# Side-chain replacements at a nanobody interface with EcfA2

## The covered surface

The nanobody covers a helix, the loop that follows it and an adjoining strand on EcfA2, an energy-coupling factor transporter ATP-binding protein from Lachnospiraceae. All structures and binding effects described here are predictions from evaluating computer-built interfaces, and none is a measurement.

Target sequence: MAMLGEPELLILDEPINGLDPSGIVEFRQLLKRLNEEKKITILLSSHILTELQQLATVYGFLSKGRLLEQITAETLHERCTDSVEITVSDVQQYAVFLEEQLSGEGYKVLSDGKIRIVNPKQDIEVYSRLAAEHGIFIRELTRKQASLEAYYMNLKKGGIRDVKLYKK

Starting nanobody sequence: QVQLQESGGGLVQAGGSLRLSCAASGSVSSSSIWGWYRQAPGKQREFVAISALDISAYAGSVKGRFTISRDNAKNTVYLQMNSLEPEDTAVYYCNVVANGQRYWGQGTQVTVSA

The predicted pose of the binder on its target:
């Protein structure tokens, strides 16, 4: 019905509320076709964050009428990715053992000598054992589980309303 | 979506030097890990060197002879290989870990004659 005027912009308020899983899938496909084939920019809101994670290309986090943050879907994925963070007595040597023994792991070396293992493929004990077996002391070891809920709670207390999807 | 291109390989006599280069298409952050690996015929690929932020680290077999460095302005990593031995003969692969993903180059052949 919203397409009768052939708009360049479609604004939808809570459009997936009340849909069952199959209806949500079909709705996502419809929005994708409208965006890609008709070049329609789609702006939508939702308080059901997990249902829209595969749809939006840009996220806006709102609180009390203010935009707290606007980020791409790619950036949000990076911030919500599971990780293990380990701080060791010898970061150079630990990195060598990661490359030699756990070469399938993705990781980053942080400015404070900390290593963040991204999307860890092993149980946390494997990373600590790698250090211990080679005489490397662990100063800090933390598992961070990805959660969109945890992310928005850190931005502010209370509810956050997503502003979803537009094509640039 | 990082694409890597190695260069600088070739034939050299034992005791000689070569400098390998690897350029990335696209942006790599300062937290990304640049690395070199090598694979000799019939052997498994092995770690050679990494460079990340302010650290560099080497496999024991090349420590003191090889030096990794990078030029962030050119999105390029280098491997300076000195005092080459026939055992260093291999295909050398550039590697980047960016945003938790590993990207590999196509490799460049280094051959060290006795």
């Amino acid at each position: 019905m919203a397409m009768l005027g052939e708009p360049e912009l479609l604004i939808l308020d809570e459009p997936i509320n009340g849909l069952d899983p199959s209806g949500i899938v079909e709705f996502r496909q419809l929005l994708k076709r409208l965006n890609e084939e008709k070049k329609i920019t789609i702006l939508l809101s939702s308080h059901i964050l997990t249902e829209l994670q595969q749809l939006a290309t840009v996220y806006g986090f709102l609180s009390k009428g203010r935009l707290l943050e606007q980020i791409t879907a790619e950036t949000l994925h990076e911030r919500c990715t599971d990780s293990v963070e380990i701080t060791v007595s010898d970061v150079q040597q630990y990195a060598v053992f990661l490359e030699e023994q756990l070469s399938g792991e993705g990781y980053k070396v942080l400015s404070d000598g900390k290593i963040r293992i991204v999307n860890p493929k092993q149980d946390i004990e494997v990373y600590s054992r790698l250090a211990a077996e080679h005489g490397i002391f662990i100063r800090e070891l933390t598992r961070k589980q990805a959660s969109l809920e945890a992310y928005y709670m850190n931005l502010k207390k209370g509810g956050i309303r997503d502003v979803k999807l537009y094509k640039k | 979506q990082v694409q890597l291109q190695e260069s600088g390989g070739g034939l050299v006599q034992a005791g000689g030097s070569l400098r390998l280069s690897c350029a990335a298409s696209g942006s790599v952050s300062s937290s990304s890990i640049w690395g070199w690996y090598r694979q000799a015929p019939g052997k498994q690929r092995e770690f050679v060197a990494i460079s990340a932020l302010d650290i560099s680290a080497y496999a024991g077999s090349v420590k003191g002879r090889f030096t990794i460095s990078r030029d962030n302005a050119k999105n390029t990593v280098y491997l300076q290989m000195n005092s080459l031995e026939p055992e260093d003969t291999a295909v050398y692969y550039c590697n980047v870990v960016a945003n938790g993903q590993r990207y590999w180059g196509q490799g460049t052949q280094v051959t060290v004659s006795a």

Residues are numbered sequentially along each chain, without an antibody numbering scheme. On the target, the helix presents V91, Q92, A95, V96, E99 and E100, the loop includes S103 to G106, and the strand continues from Y107.

In the starting design, binder framework residue F47 and CDR2 residues I50, I55 and A57 lie against the helix, and framework Y37 hydrogen bonds to target E99. Binder I33 in CDR1, with A52 and L53 in CDR2, meets the strand, while V97 and R102 in CDR3 face the loop. Each candidate is made from, and compared with, the best design so far, called the template. All replacements are in the binder.

## CDR3 at the end of the helix

The first candidate carries R102T, and its predicted affinity is much lower. In the template, binder R102 forms a salt bridge with target E99 and hydrogen bonds to the target backbone at S103 and E105. Threonine is short and uncharged, so it probably cannot span helix and loop in this way. The candidate has no reliable bound arrangement from which to read new contacts.

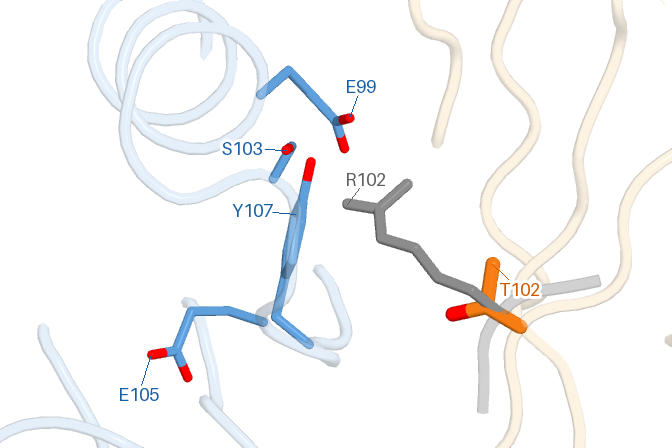
R102T is overlaid on the template pose near target E99, S103, E105 and Y107, with the old side chain gray, the new one orange and target residues blue. Dashes in these pictures mark polar contacts in a single prediction; the description keeps to bonds found in a majority of the models.

S56P+A57R+R102K is predicted to weaken binding greatly. Binder S56 originally grazes target Q92 and A57 rests against it, but the position of the altered nanobody is uncertain. Lysine keeps the charge at position 102 without arginine's broad array of hydrogen bond donors, proline constrains the CDR2 backbone, and arginine adds bulk at position 57. Any of these could contribute, and the template stays unchanged.

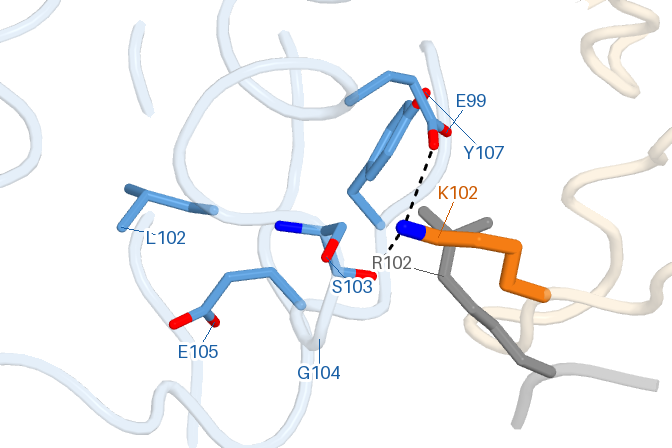
R102K is shown with target E99, L102, S103, G104, E105 and Y107.

## CDR2 along the helix

With I55Q, the modelled interaction gets much weaker. Binder I55 sits against target V91 and Q92, where its branched hydrocarbon can cover nonpolar surface. Glutamine brings an amide that is costly to bury without hydrogen bond partners. This is a plausible cause, although the candidate cannot be placed on the target with confidence.

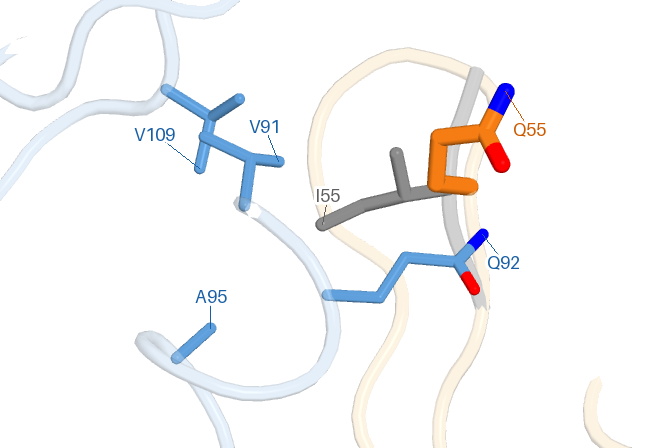
I55Q is superimposed on the template pose beside target V91, Q92, A95 and V109.

Placing tyrosine at the same position, I55Y, is predicted to diminish binding, though less severely. The ring offers nonpolar surface that might replace some of the isoleucine contact with target V91 and Q92, but it comes with extra bulk and a polar hydroxyl. No dependable pose shows which matters, and the template keeps I55.

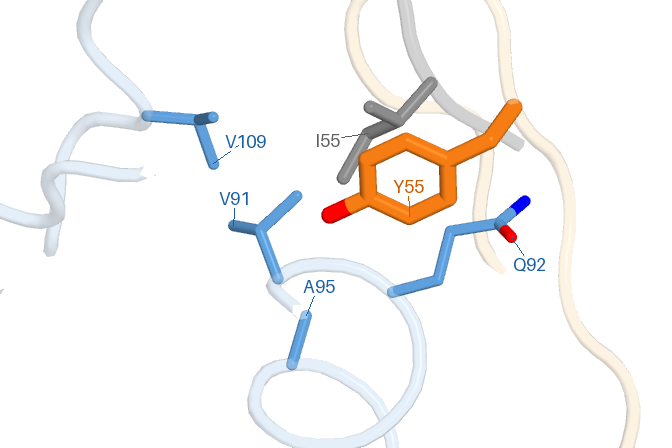
I55Y appears with target V91, Q92, A95 and V109.

The neighbouring replacement S56I leaves predicted affinity about the same. Isoleucine, like serine, only brushes target Q92, so its added hydrocarbon seems to find little to cover. Binder I55 also loses its contact with target V91, at no evident net cost. The replacement is not carried forward.

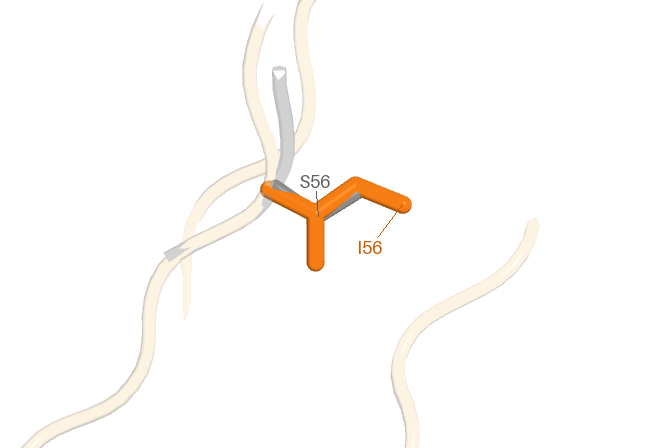
S56I is shown with no target residue near enough to draw.

I55F is predicted to strengthen binding greatly, and this candidate becomes the template. Phenylalanine keeps the contacts with target V91 and Q92 and extends to A95, a turn further along the helix. The gain comes despite losses on the strand, where binder I33 and A52 leave target V109 and binder L53 leaves target L110. Fuller coverage of the helix is a likely explanation. Because phenylalanine fits, the tyrosine result now points more to the hydroxyl than to the size of the ring.

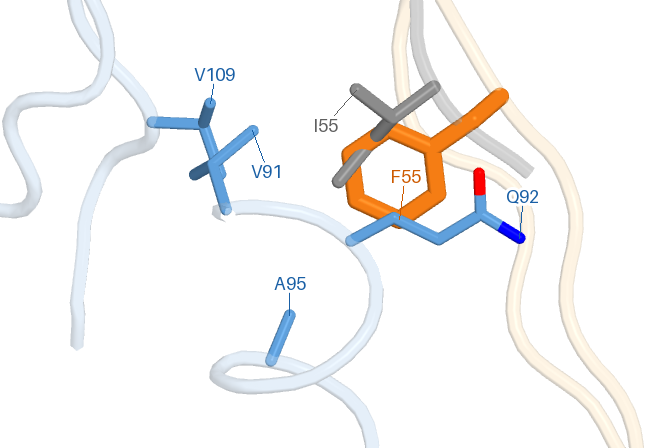
I55F is drawn among target V91, Q92, A95 and V109.

On the F55 template, S56G makes no appreciable difference to the modelled interaction and is not retained. Here binder S56 has a backbone hydrogen bond with target Q92, whereas glycine makes only marginal contact with it. That bond therefore appears to contribute little overall.

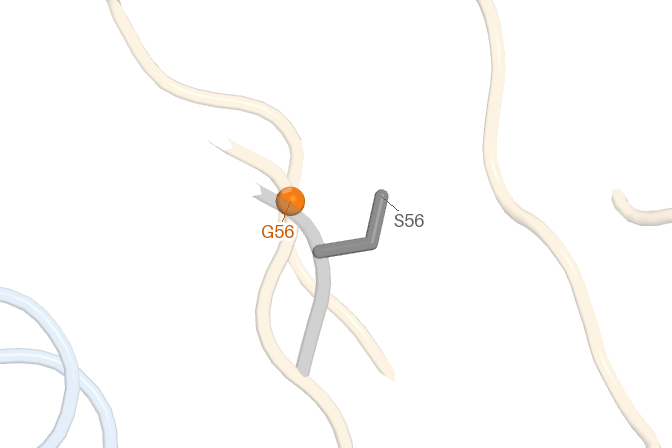
S56G is seen in close-up, with no target residue within drawing range.

The candidate with F55D has far lower predicted affinity. It exchanges the ring lying on target V91, Q92 and A95 for a small, charged carboxylate, and no trustworthy bound pose results. Together with the glutamine and tyrosine results, this suggests that the patch accommodates polar groups poorly. F55 stays.

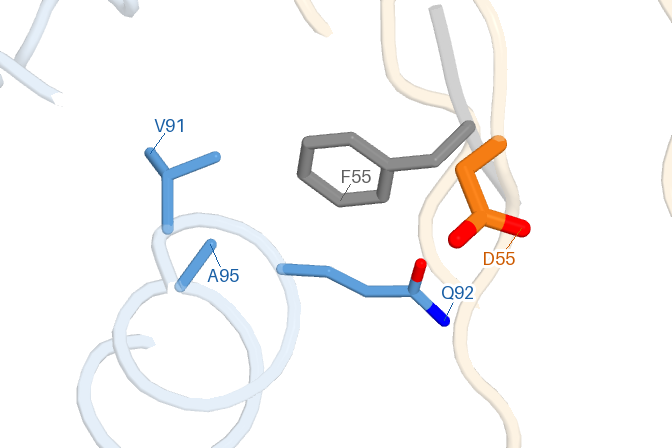
F55D is laid onto the template pose next to target V91, Q92 and A95.

Predicted binding is essentially unchanged by S56V. Valine preserves the backbone hydrogen bond with target Q92, which needs no serine hydroxyl, while binder F55 loses contact with target V91. Serine remains in the template, but the similar results for isoleucine, glycine and valine imply that this side chain has little role at the interface.

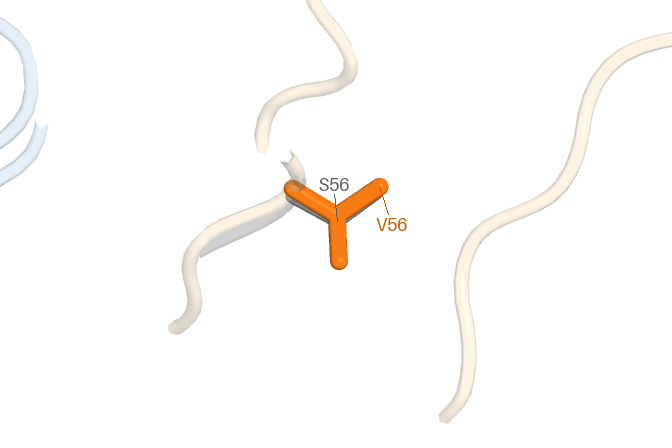
S56V is pictured without target residues, none being close enough.

## CDR3 and CDR1 at the loop and strand

R102E is predicted to diminish binding sharply. The template arginine pairs with target E99, hydrogen bonds to the backbone of S103 and E105, and also leans on S103. Glutamate cannot donate those bonds and would bring a negative charge toward E99. Repulsion may add to the loss, though the new contacts cannot be assigned reliably.

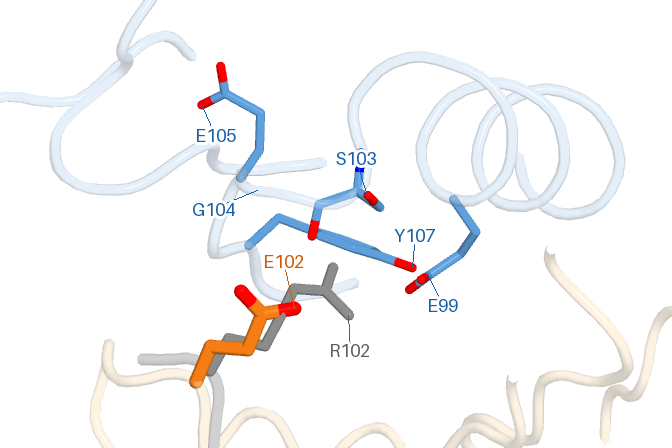
R102E is overlaid on the template pose with target E99, S103, G104, E105 and Y107.

For I33T+V97A+R102S, the modelled interaction gets far weaker, and the template is kept. Binder I33 originally contacts target Y107, and binder V97 contacts target G106. The replacements reduce nonpolar surface at both sites while also removing the arginine that links helix and loop. The resulting pose is uncertain, and this candidate alone cannot apportion the loss.

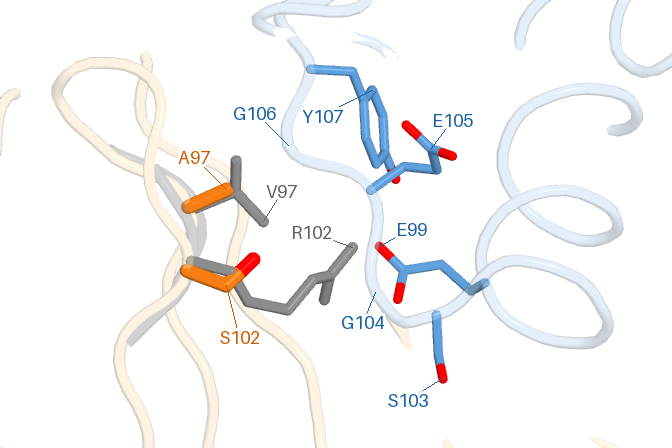
R102S and V97A are placed on the template pose near target E99, S103, G104, E105, G106 and Y107.

V97I is predicted to boost binding and joins F55 in the template. Valine reaches target G106, whereas isoleucine, longer by a methylene group, reaches both G106 and Y107. Elsewhere, binder A57 regains contact with target Q92. Glycine leaves the target backbone accessible, and the larger branched side chain probably fills the space beside it more completely.

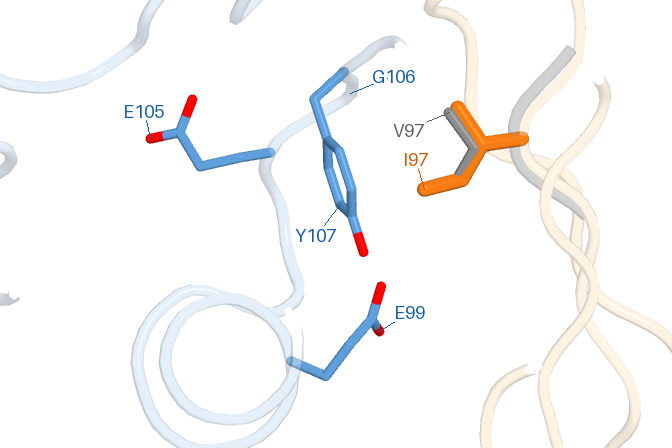
V97I is shown with target E99, E105, G106 and Y107.

In CDR1, S32D yields about the same predicted affinity and is not adopted. Neither serine nor aspartate makes a persistent contact with the target in this setting, so the added charge probably remains in solvent.

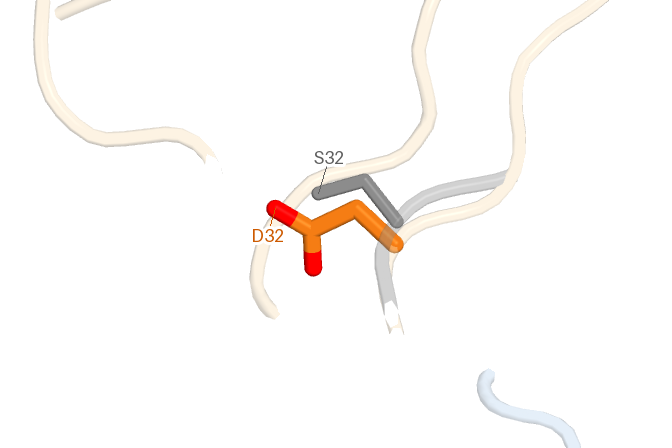
S32D is displayed with no target residue close enough to include.

The combination I33L+I50L+R102Q is predicted to weaken binding severely. In the template, binder I33 lies on target Y107, and binder I50 on target A95 and E99. The leucines preserve hydrophobicity but shift the branch point, while glutamine at position 102 can donate hydrogen bonds but cannot form the salt bridge to E99. Loss of arginine is a reasonable suspect, although without a reliable pose or separate tests the leucines cannot be excluded.

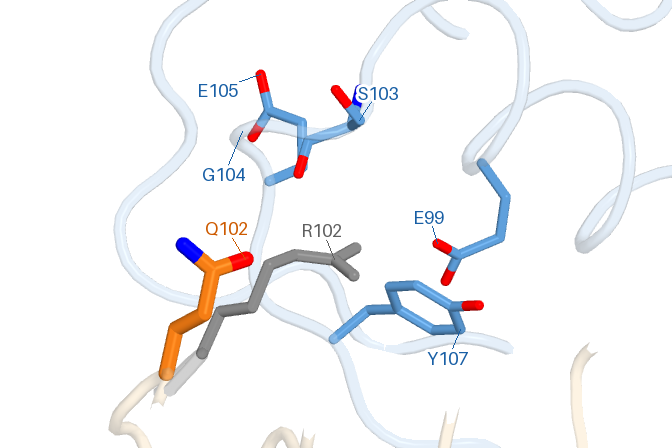
R102Q is superimposed on the template pose among target E99, S103, G104, E105 and Y107.

With R102S alone, predicted affinity is much lower, so arginine stays. Serine has neither the charge to pair with target E99 nor arginine's reach toward the backbone of S103 and E105, and the candidate's placement is unresolved. This replacement could thus account for the earlier I33T+V97A+R102S result, although that does not show its companions to be harmless.

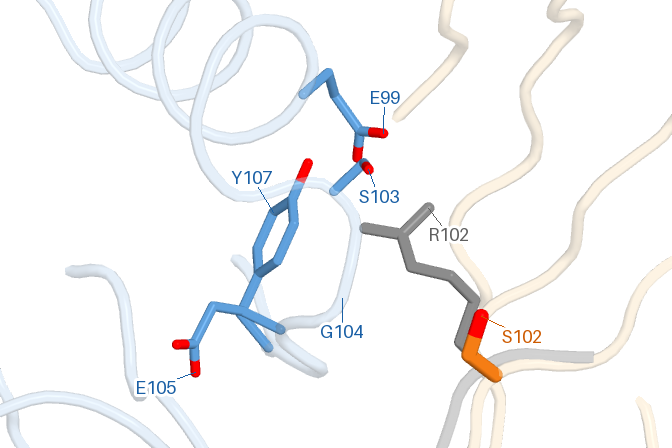
R102S is laid onto the template pose beside target E99, S103, G104, E105 and Y107.

## CDR1 and CDR2 across strand and helix

With S31I+I33V+F55I, the modelled interaction gets stronger, and all three replacements enter the template. Binder position 31 has no persistent target contact before or after, and V33 keeps the contact that I33 makes with target Y107. Binder F55, which in the preceding template lies on target Q92, A95 and V109, gives way to an isoleucine touching V91, Q92 and V109.

Unchanged binder residues also shift their contacts. S32 now hydrogen bonds to the backbone of target Y107 and rests on K108, and binder A52 recovers target V109. Meanwhile, binder Y37 loses its contact with target S103, and binder I50 its contact with target A95. Smaller side chains at positions 33 and 55 may let the nanobody settle closer to the strand, but no single replacement can be credited. In particular, the result does not show that isoleucine alone is preferable to phenylalanine.

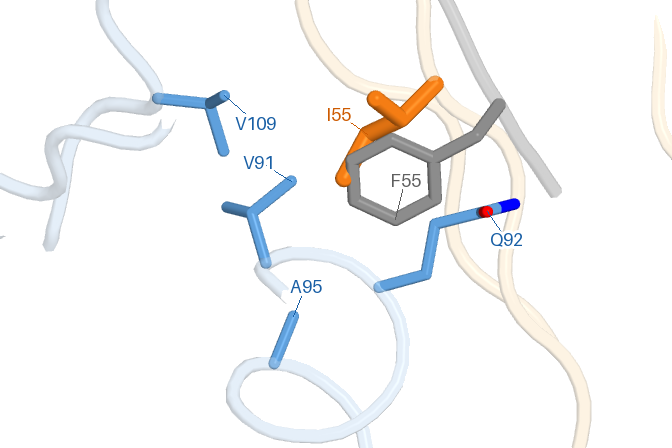
F55I is drawn with target V91, Q92, A95 and V109.

## The whole interface

This last candidate is the best design overall. Its predicted affinity is much higher than that of the starting nanobody, and its interface is modelled with confidence. Because position 55 returns to isoleucine, the net change is S31I+I33V+V97I.

Final nanobody sequence: QVQLQESGGGLVQAGGSLRLSCAASGSVSSISVWGWYRQAPGKQREFVAISALDISAYAGSVKGRFTISRDNAKNTVYLQMNSLEPEDTAVYYCNVIANGQRYWGQGTQVTVSA

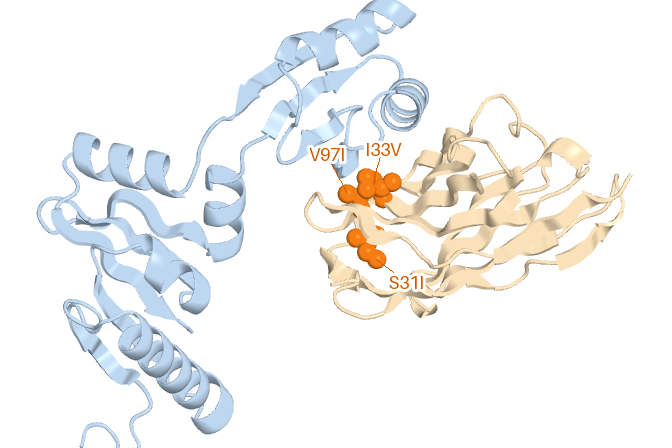
The final complex is shown with the target pale blue, the binder pale orange and the side chains that differ from the start as orange spheres.

The predictions favor a binder that combines a charged anchor with fitted nonpolar contacts. The anchor is arginine at binder position 102, joining target E99 to the loop backbone at S103 and E105. Binder position 55 calls for a hydrophobic side chain against target V91 and Q92: phenylalanine is preferred in the starting context, and isoleucine serves in the final combination. At binder position 97, isoleucine is favored over valine for covering target G106 and Y107.

Along the strand, the best design uses a small hydrophobic residue at binder position 33, a hydrogen bond from S32, and nonpolar contacts from A52 and L53. Binder Y37, F47 and I50 cover the helix around target E99, although none is tested individually. Binder position 56 tolerates glycine, valine or isoleucine without predicted benefit. The changes the predictions most clearly disfavor are polar or charged groups at position 55 and short, neutral or acidic side chains in place of R102.